Designing a minibinder against a Geotalea uraniireducens Hpt domain

The target was an Hpt domain protein from Geotalea uraniireducens, with this sequence: MTDCCPSTILDQAALDNIRSLNNDAEPDVLGKVVCIYLRNSPQLLRSLSEAVAKCDAPVIEQAAHSLKSSSAMLGAMKLANLLTELEEVGHNHSDVNSCELVSAIEAEFIQVCKALKAELQAACSDVE

The site was a mostly helical surface, mixing hydrophobic and polar side chains, with a loop at one edge. The starting design was an 82-residue minibinder: SNLMQRKINELLRILRQFVRGEITAEQLLEKLLRFLEKFGLASERIVRDVENAVEEYMRRSDQGYTPGSAAIAILDINMNVP

Backbone model:
Amino acid sequence: MTDCCPSTILDQAALDNIRSLNNDAEPDVLGKVVCIYLRNSPQLLRSLSEAVAKCDAPVIEQAAHSLKSSSAMLGAMKLANLLTELEEVGHNHSDVNSCELVSAIEAEFIQVCKALKAELQAACSDVE
Amino acid sequence: SNLMQRKINELLRILRQFVRGEITAEQLLEKLLRFLEKFGLASERIVRDVENAVEEYMRRSDQGYTPGSAAIAILDINMNVP
């Protein structure tokens, strides 16, 4: 058994890549991208969960891929990996472990959103 | 396995060049269209959305629409790609 350090929910290198787009006219690119994610991703996760319940493989694949893409861009790599598994379920029209996988995705998504909200508050704190 | 990460890194590299003024908006569009083809993302809808985002910058750049605003719009498009 190996002890793990507490895992980072967000890969900071990914966030720094987005921060590298900052400039005088747009000093908080990351904050705006995070707001877009927080607004759109819950609806996408809901669509994904509903698609799994209906065994709607094309919608499973499409929604999982979209959420995976946006999550990876923000450094949420564990969530992105789980979504890769679910995307494969949709692609292969397989139903193996899809309920357990959705539950794991939902739990990780909560942690990702919490971490992203903390990133926004840190940016606001820097103004002080 | 690393395909998603290579896609994200390439996109951000292109957008960084644009935001830093190293490439023109015309060069940005050319690079984005090649990026979409390279990674199999070039649906008619996505190509049109990217074209529209770059053209909006070209039209509004003297009215407060910044390279950063264009970059955010392009990231938004790519976050919604199926």

All structures and binding effects described here were predicted, and none was measured.

Initially, the binder's first helix ran from target K68, S69, A72 and M73 to N17, S20 and L21. Its fourth helix lay against target V29, V33, I36 and M73, and its tail hydrogen-bonded to target H65 and S66. Each candidate was made from, and compared with, the best design so far, called the template.

1. The first candidate changed L to M at position 12, which packed on target N17, and T to F at position 66, which rested on target A25. The calculation strongly disfavored it. M12 reached further, to target I18 and L21, while F66 made no steady contact. Either mutation could have been responsible.

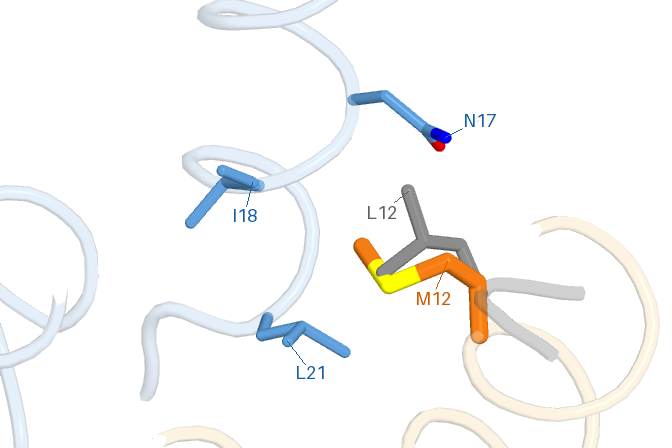
L to M at position 12 near target N17, I18 and L21, with the old side chain gray, the new one orange and target residues blue. Only one of the repeated predictions is pictured each time, with dashes for its possible hydrogen bonds; the text counts only contacts that most of the models share.

2. Next came K to N at position 7, which grazed target H65 and S69, and S to Q at position 69, which grazed target E26. This pair was favored and became the template. N7 had no steady contact and Q69 stayed marginal, but binder M4 gained target A72 and binder N78 gained target M73. Any benefit was probably indirect.

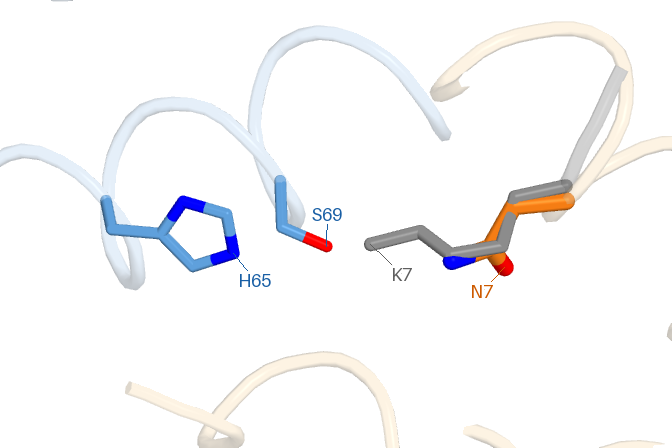
K to N at position 7, with target H65 and S69.

3. A single mutation changed L to F at position 75, which packed on target M73. The result was strongly disfavored. The ring added target I18 and V33, but binder M4, N78 and M79 lost packing on target S69, M73 and V33, respectively. The bulkier side chain probably displaced its neighbors.

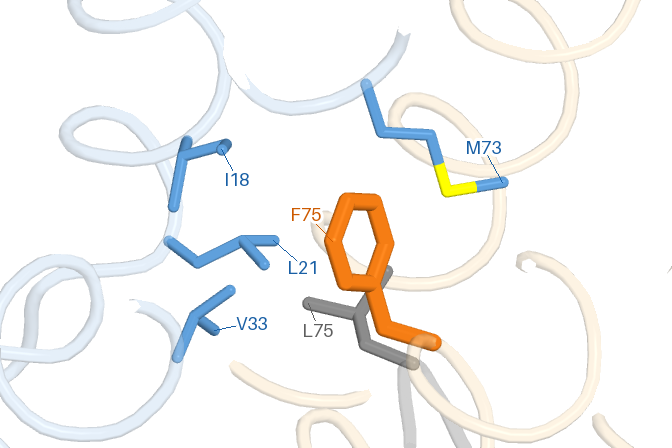
L to F at position 75, with target I18, L21, V33 and M73.

4. L to I at position 75, against target M73, was combined with M to E at position 79, against target V33, I36, S70 and M73. The calculation disfavored the combination. I75 kept M73 and added V33, whereas E79 retained only S70. A carboxylate likely suited this hydrophobic patch poorly, though its effect was not isolated.

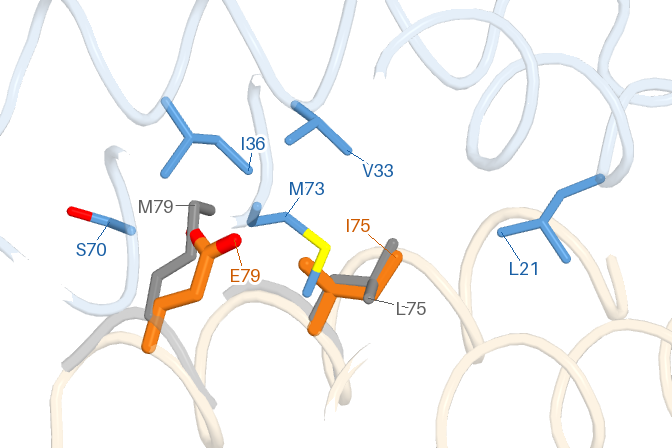
M to E at position 79 and L to I at position 75, with target V33, I36, S70 and M73.

5. This candidate carried L to V at position 12, which packed on target N17, and V to T at position 19, which packed on target N23. It was neither favored nor disfavored, and the template stayed. V12 touched target N17 and L21, and T19 made a backbone hydrogen bond with N23. These small, branched side chains seemed tolerated.

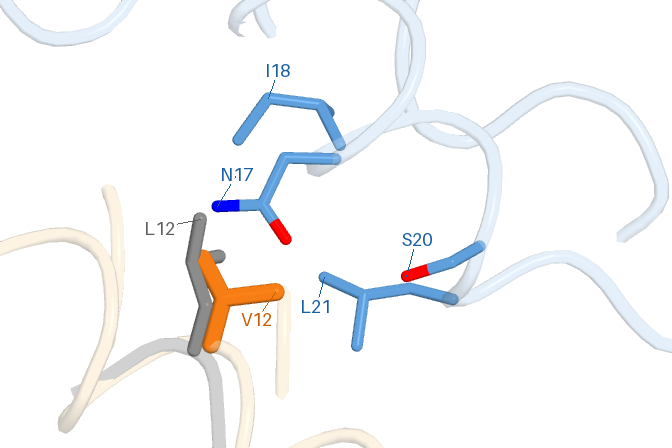
L to V at position 12, with target N17, I18, S20 and L21.

6. Three mutations came together: I to L at position 8, R to N at position 20 and G to E at position 68. I8 had packed on target A72 and M73, while R20 and G68 had brushed target S20 and E26, respectively. The set was strongly disfavored. L8 kept its partners and N20 had none. E68 hydrogen-bonded to target N23 and pressed on E26 and V29, so crowding or repulsion from E26 may have contributed.

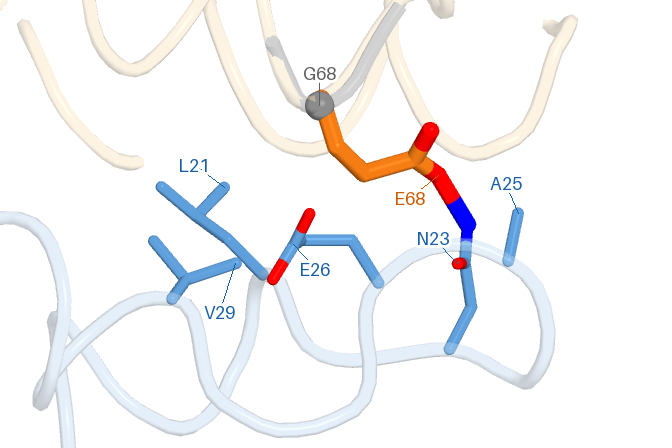
G to E at position 68, with target N23, E26 and V29.

7. Here T to S at position 66, on target A25, accompanied N to L at position 78, on target M73. The calculation came out against this candidate. S66 in the binder only skimmed A25, perhaps for want of threonine's methyl group, and L78 found no steady partner despite being more hydrophobic.

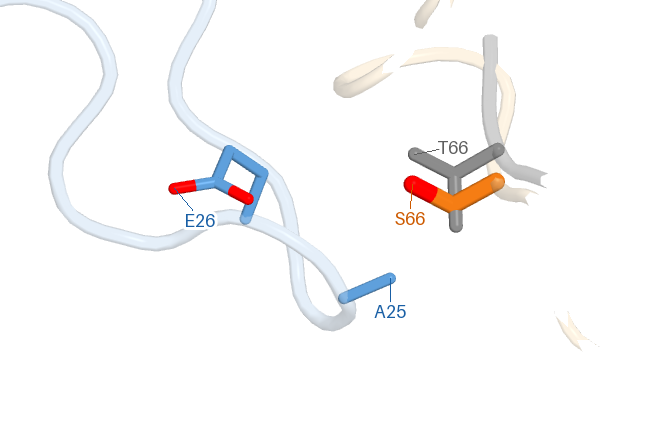
T to S at position 66, with target A25 and E26.

8. I to T at position 46, which had no steady target contact, was paired with Q to D at position 69, which grazed target E26. These mutations were disfavored. D69 put a negative charge close to E26, a plausible penalty. T46 still made no contact, although it could have affected the binder's fold.

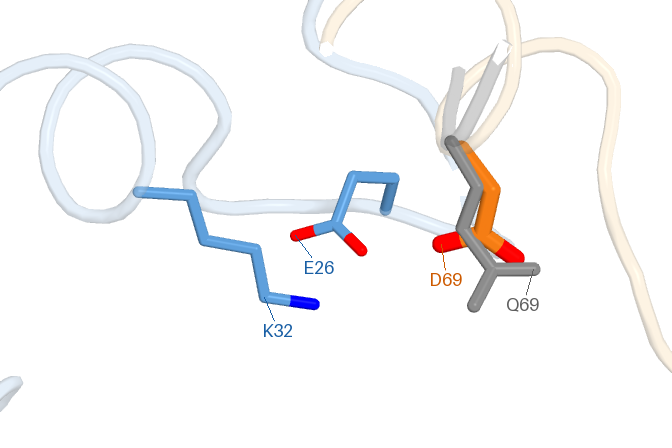
Q to D at position 69, with target E26 and K32.

9. The only mutation was L to N at position 12, beside target N17. It was strongly disfavored by the calculation. N12 still touched N17, but binder M4 and R16 lost packing on target S69 and S20, and binder V81 lost its backbone hydrogen bond with target S66. A polar amide here apparently unsettled the wider interface.

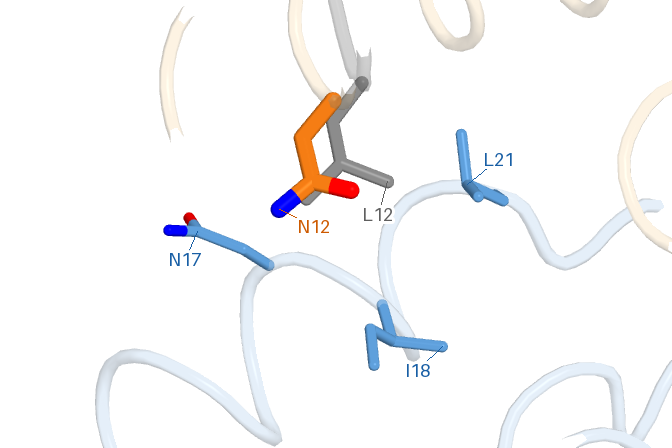
L to N at position 12, with target N17, I18 and L21.

10. This candidate combined N to K at position 7, L to V at position 12 and P to K at position 67. Of the old residues, only L12 had a steady partner, target N17. The calculation favored all three together, making this the template. V12 and binder V19 both gained target L21, and binder N80 gained a backbone hydrogen bond with target S66. The restored K7 grazed target H65, and K67 had no steady contact. Packing around L21 may have helped, but V12 had shown no net gain in candidate 5.

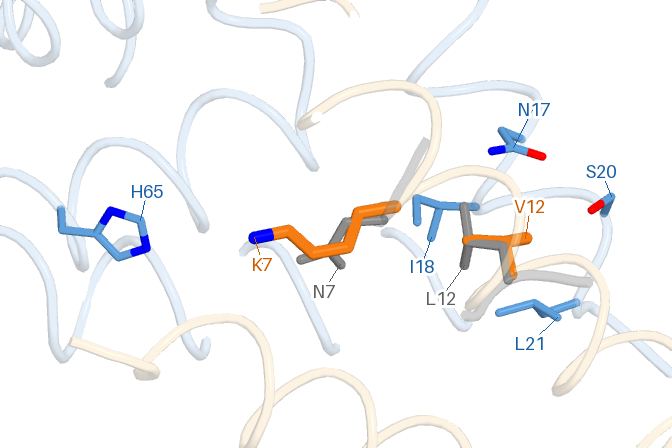
L to V at position 12 and N to K at position 7, with target N17, L21 and H65.

11. V to F at position 19 came with D to M at position 76. V19 had packed on target L21 and made a backbone hydrogen bond with N23, and D76 had packed on target I36. The pair proved strongly disfavored. M76 kept I36, while F19 packed on N23 but lost L21 and the hydrogen bond. The ring may have been too large beside this loop.

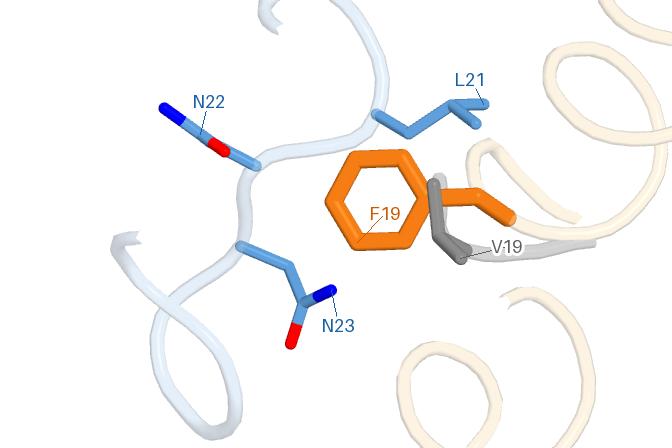
V to F at position 19, with target L21, N22 and N23.

12. T to S at position 66, on target A25, returned alongside K to P at position 67, which had no steady contact. This was disfavored. Serine again barely reached A25, and P67 gained no partner. The parallel with candidate 7 suggested a role for threonine's methyl group, though neither candidate tested it alone.

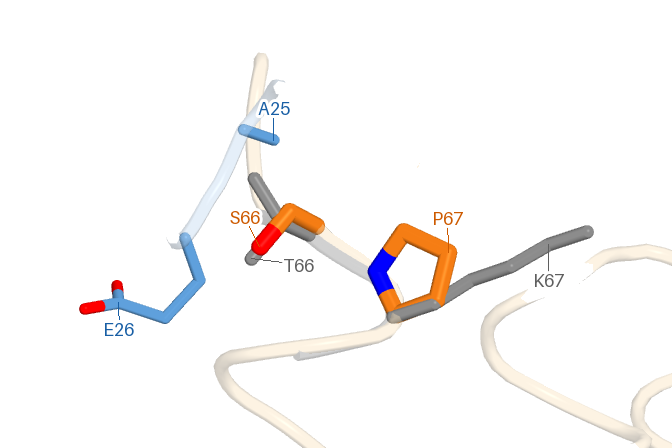
T to S at position 66 and K to P at position 67, with target A25 and E26.

13. The mutations were I to Q at position 72, which lay on target E26, V29 and K32, and L to S at position 75, which lay on target M73. The calculation strongly disfavored them and could not place the binder reliably. Making both residues polar probably removed much of the fourth helix's hydrophobic grip.

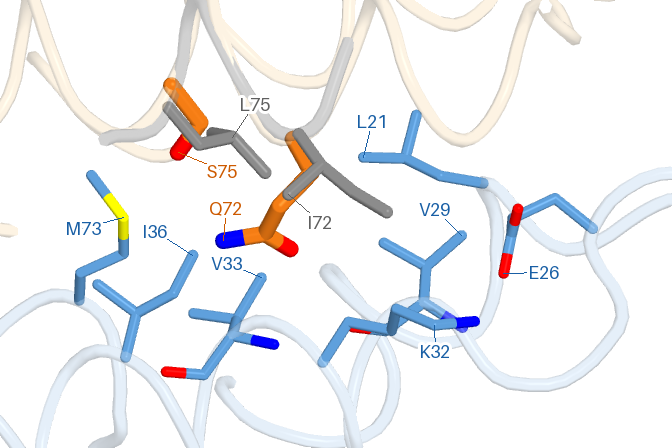
I to Q at position 72 and L to S at position 75, overlaid on the template's pose, with target V29, K32 and M73.

14. I to V at position 72 altered only the side chain lying on target E26, V29 and K32. The shorter residue was disfavored. V72 held V29 and K32 but no longer reached E26, suggesting that isoleucine's extra carbon filled useful space.

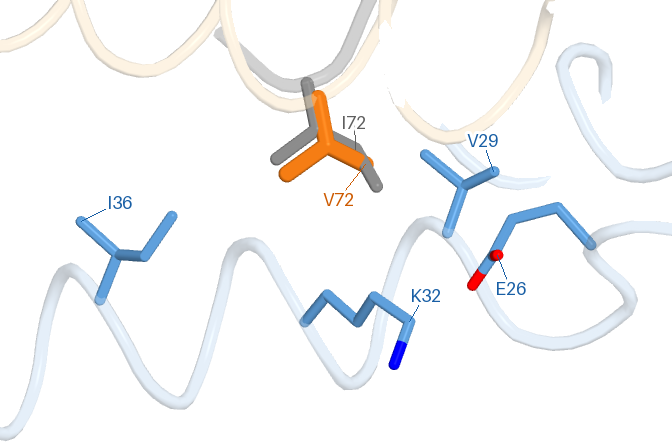
I to V at position 72, with target E26, V29, K32 and I36.

15. V to Y at position 12, on target N17 and L21, was joined by P to T at position 82, on target Q62. This candidate was strongly disfavored. Y12 added target I18, but binder N9 lost its hydrogen bond to N17, and T82 had no steady contact. As with M12, a longer side chain may have wedged the helix outward, though both came with another mutation.

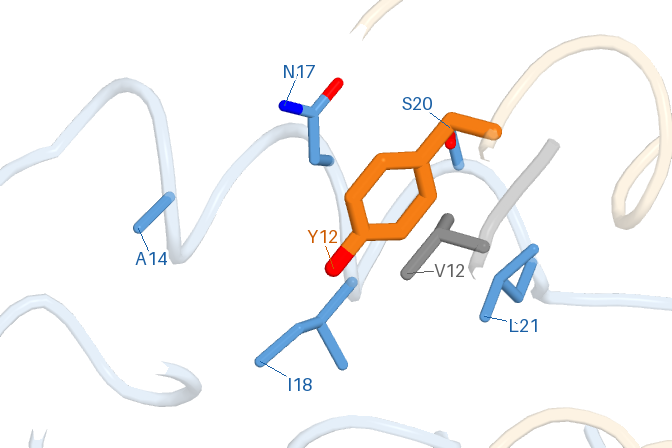
V to Y at position 12, with target N17, I18 and L21.

16. This candidate had S to A at position 1, L to Q at position 75 and P to D at position 82. S1 had no steady partner, L75 touched target M73 and P82 touched target Q62. Strongly disfavored by the calculation, it had no dependable binding pose. A polar residue at position 75, shared with candidate 13, was a likely contributor.

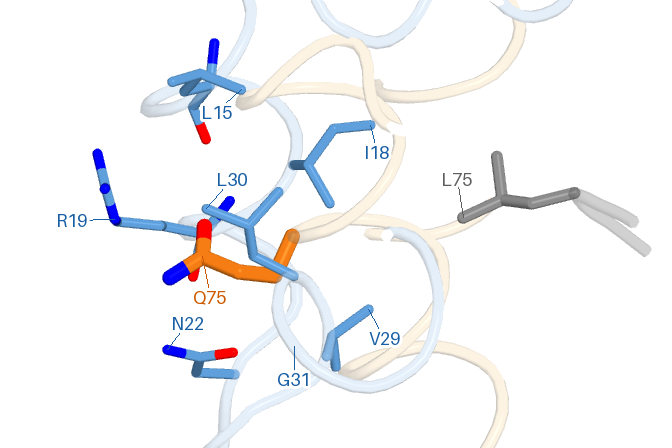
L to Q at position 75, overlaid on the template's pose, with target L15, I18, V29 and L30.

17. D to G at position 76, which packed on target I36, accompanied N to P at position 80, which made a backbone hydrogen bond with target S66. The calculation disfavored the pair. G76 lost I36, and P80 moved to target N40, S41 and L44, while binder V81 also lost its bond with S66. The tail's new position may have been poorer, or glycine may have weakened the helix.

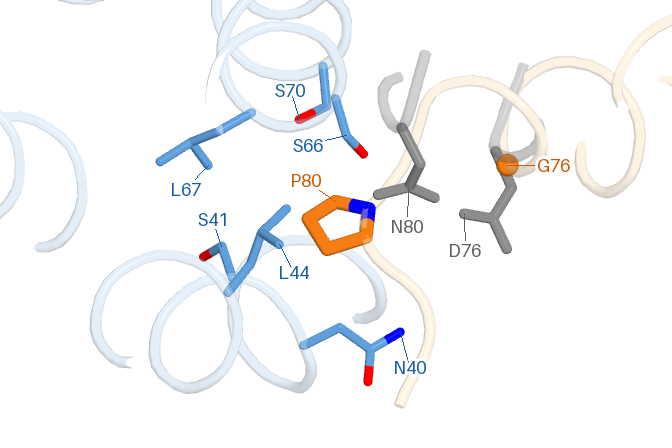
N to P at position 80 and D to G at position 76, with the template overlaid on the new pose near target N40, S41, L44 and S66.

18. P to L at position 82 replaced the terminal residue, which packed on target Q62. This mutation was favored and was carried forward. L82 made a backbone hydrogen bond with target S69, binder M79 gained backbone bonds with target S69 and S70, and binder N80 packed on target S66. M79 gave up target V33, and binder V81 its bond with S66. Removing proline's constraint probably let the tail settle differently, since the leucine side chain showed no packing of its own.

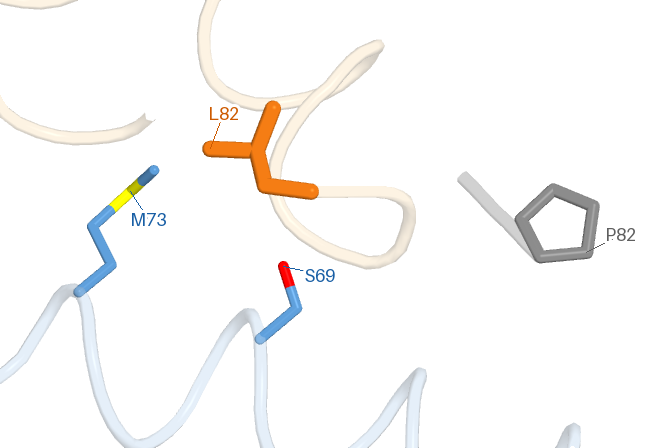
P to L at position 82, with the template overlaid on the new pose near target S69 and M73.

Candidate 18 was the best design, strongly favored over the start, with a confidently predicted interface. It carried L to V at position 12, P to K at position 67, S to Q at position 69 and P to L at position 82.

Its sequence was: SNLMQRKINELVRILRQFVRGEITAEQLLEKLLRFLEKFGLASERIVRDVENAVEEYMRRSDQGYTKGQAAIAILDINMNVL

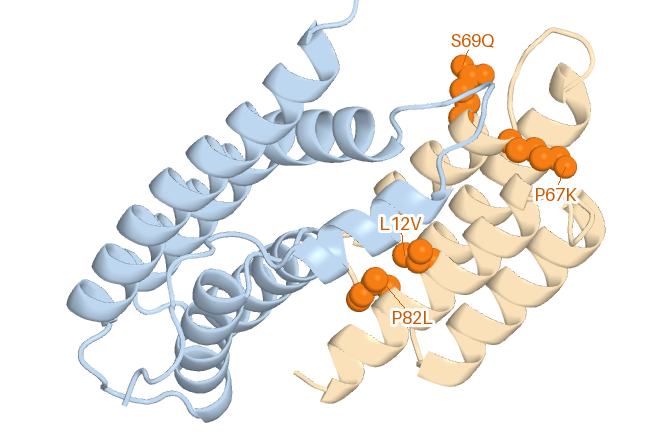
The final complex, with the target pale blue, the binder pale orange and side chains that differ from the start as orange spheres.

Overall, the predictions favored well-fitted hydrophobic side chains on the binder's fourth helix: I72 against target V29 and K32, L75 against M73, and M79 against Y37, S70 and M73. On the first helix, binder M4 and I8 covered target A72, compact aliphatic residues at positions 12 and 19 met L21, and binder N9 and R16 hydrogen-bonded to N17. The calculation also preferred designs with T66 on target A25 and a proline-free tail bonding to target S66, S69 and S70.

The predictions argued against phenylalanine at position 75, asparagine at 12 and valine at 72, each tested alone. Less directly, they argued against bulky residues at 12 and 19, polar or charged ones at 72, 75 and 79, and acidic ones near target E26. Reaching more target residues often brought no predicted gain when existing contacts were lost.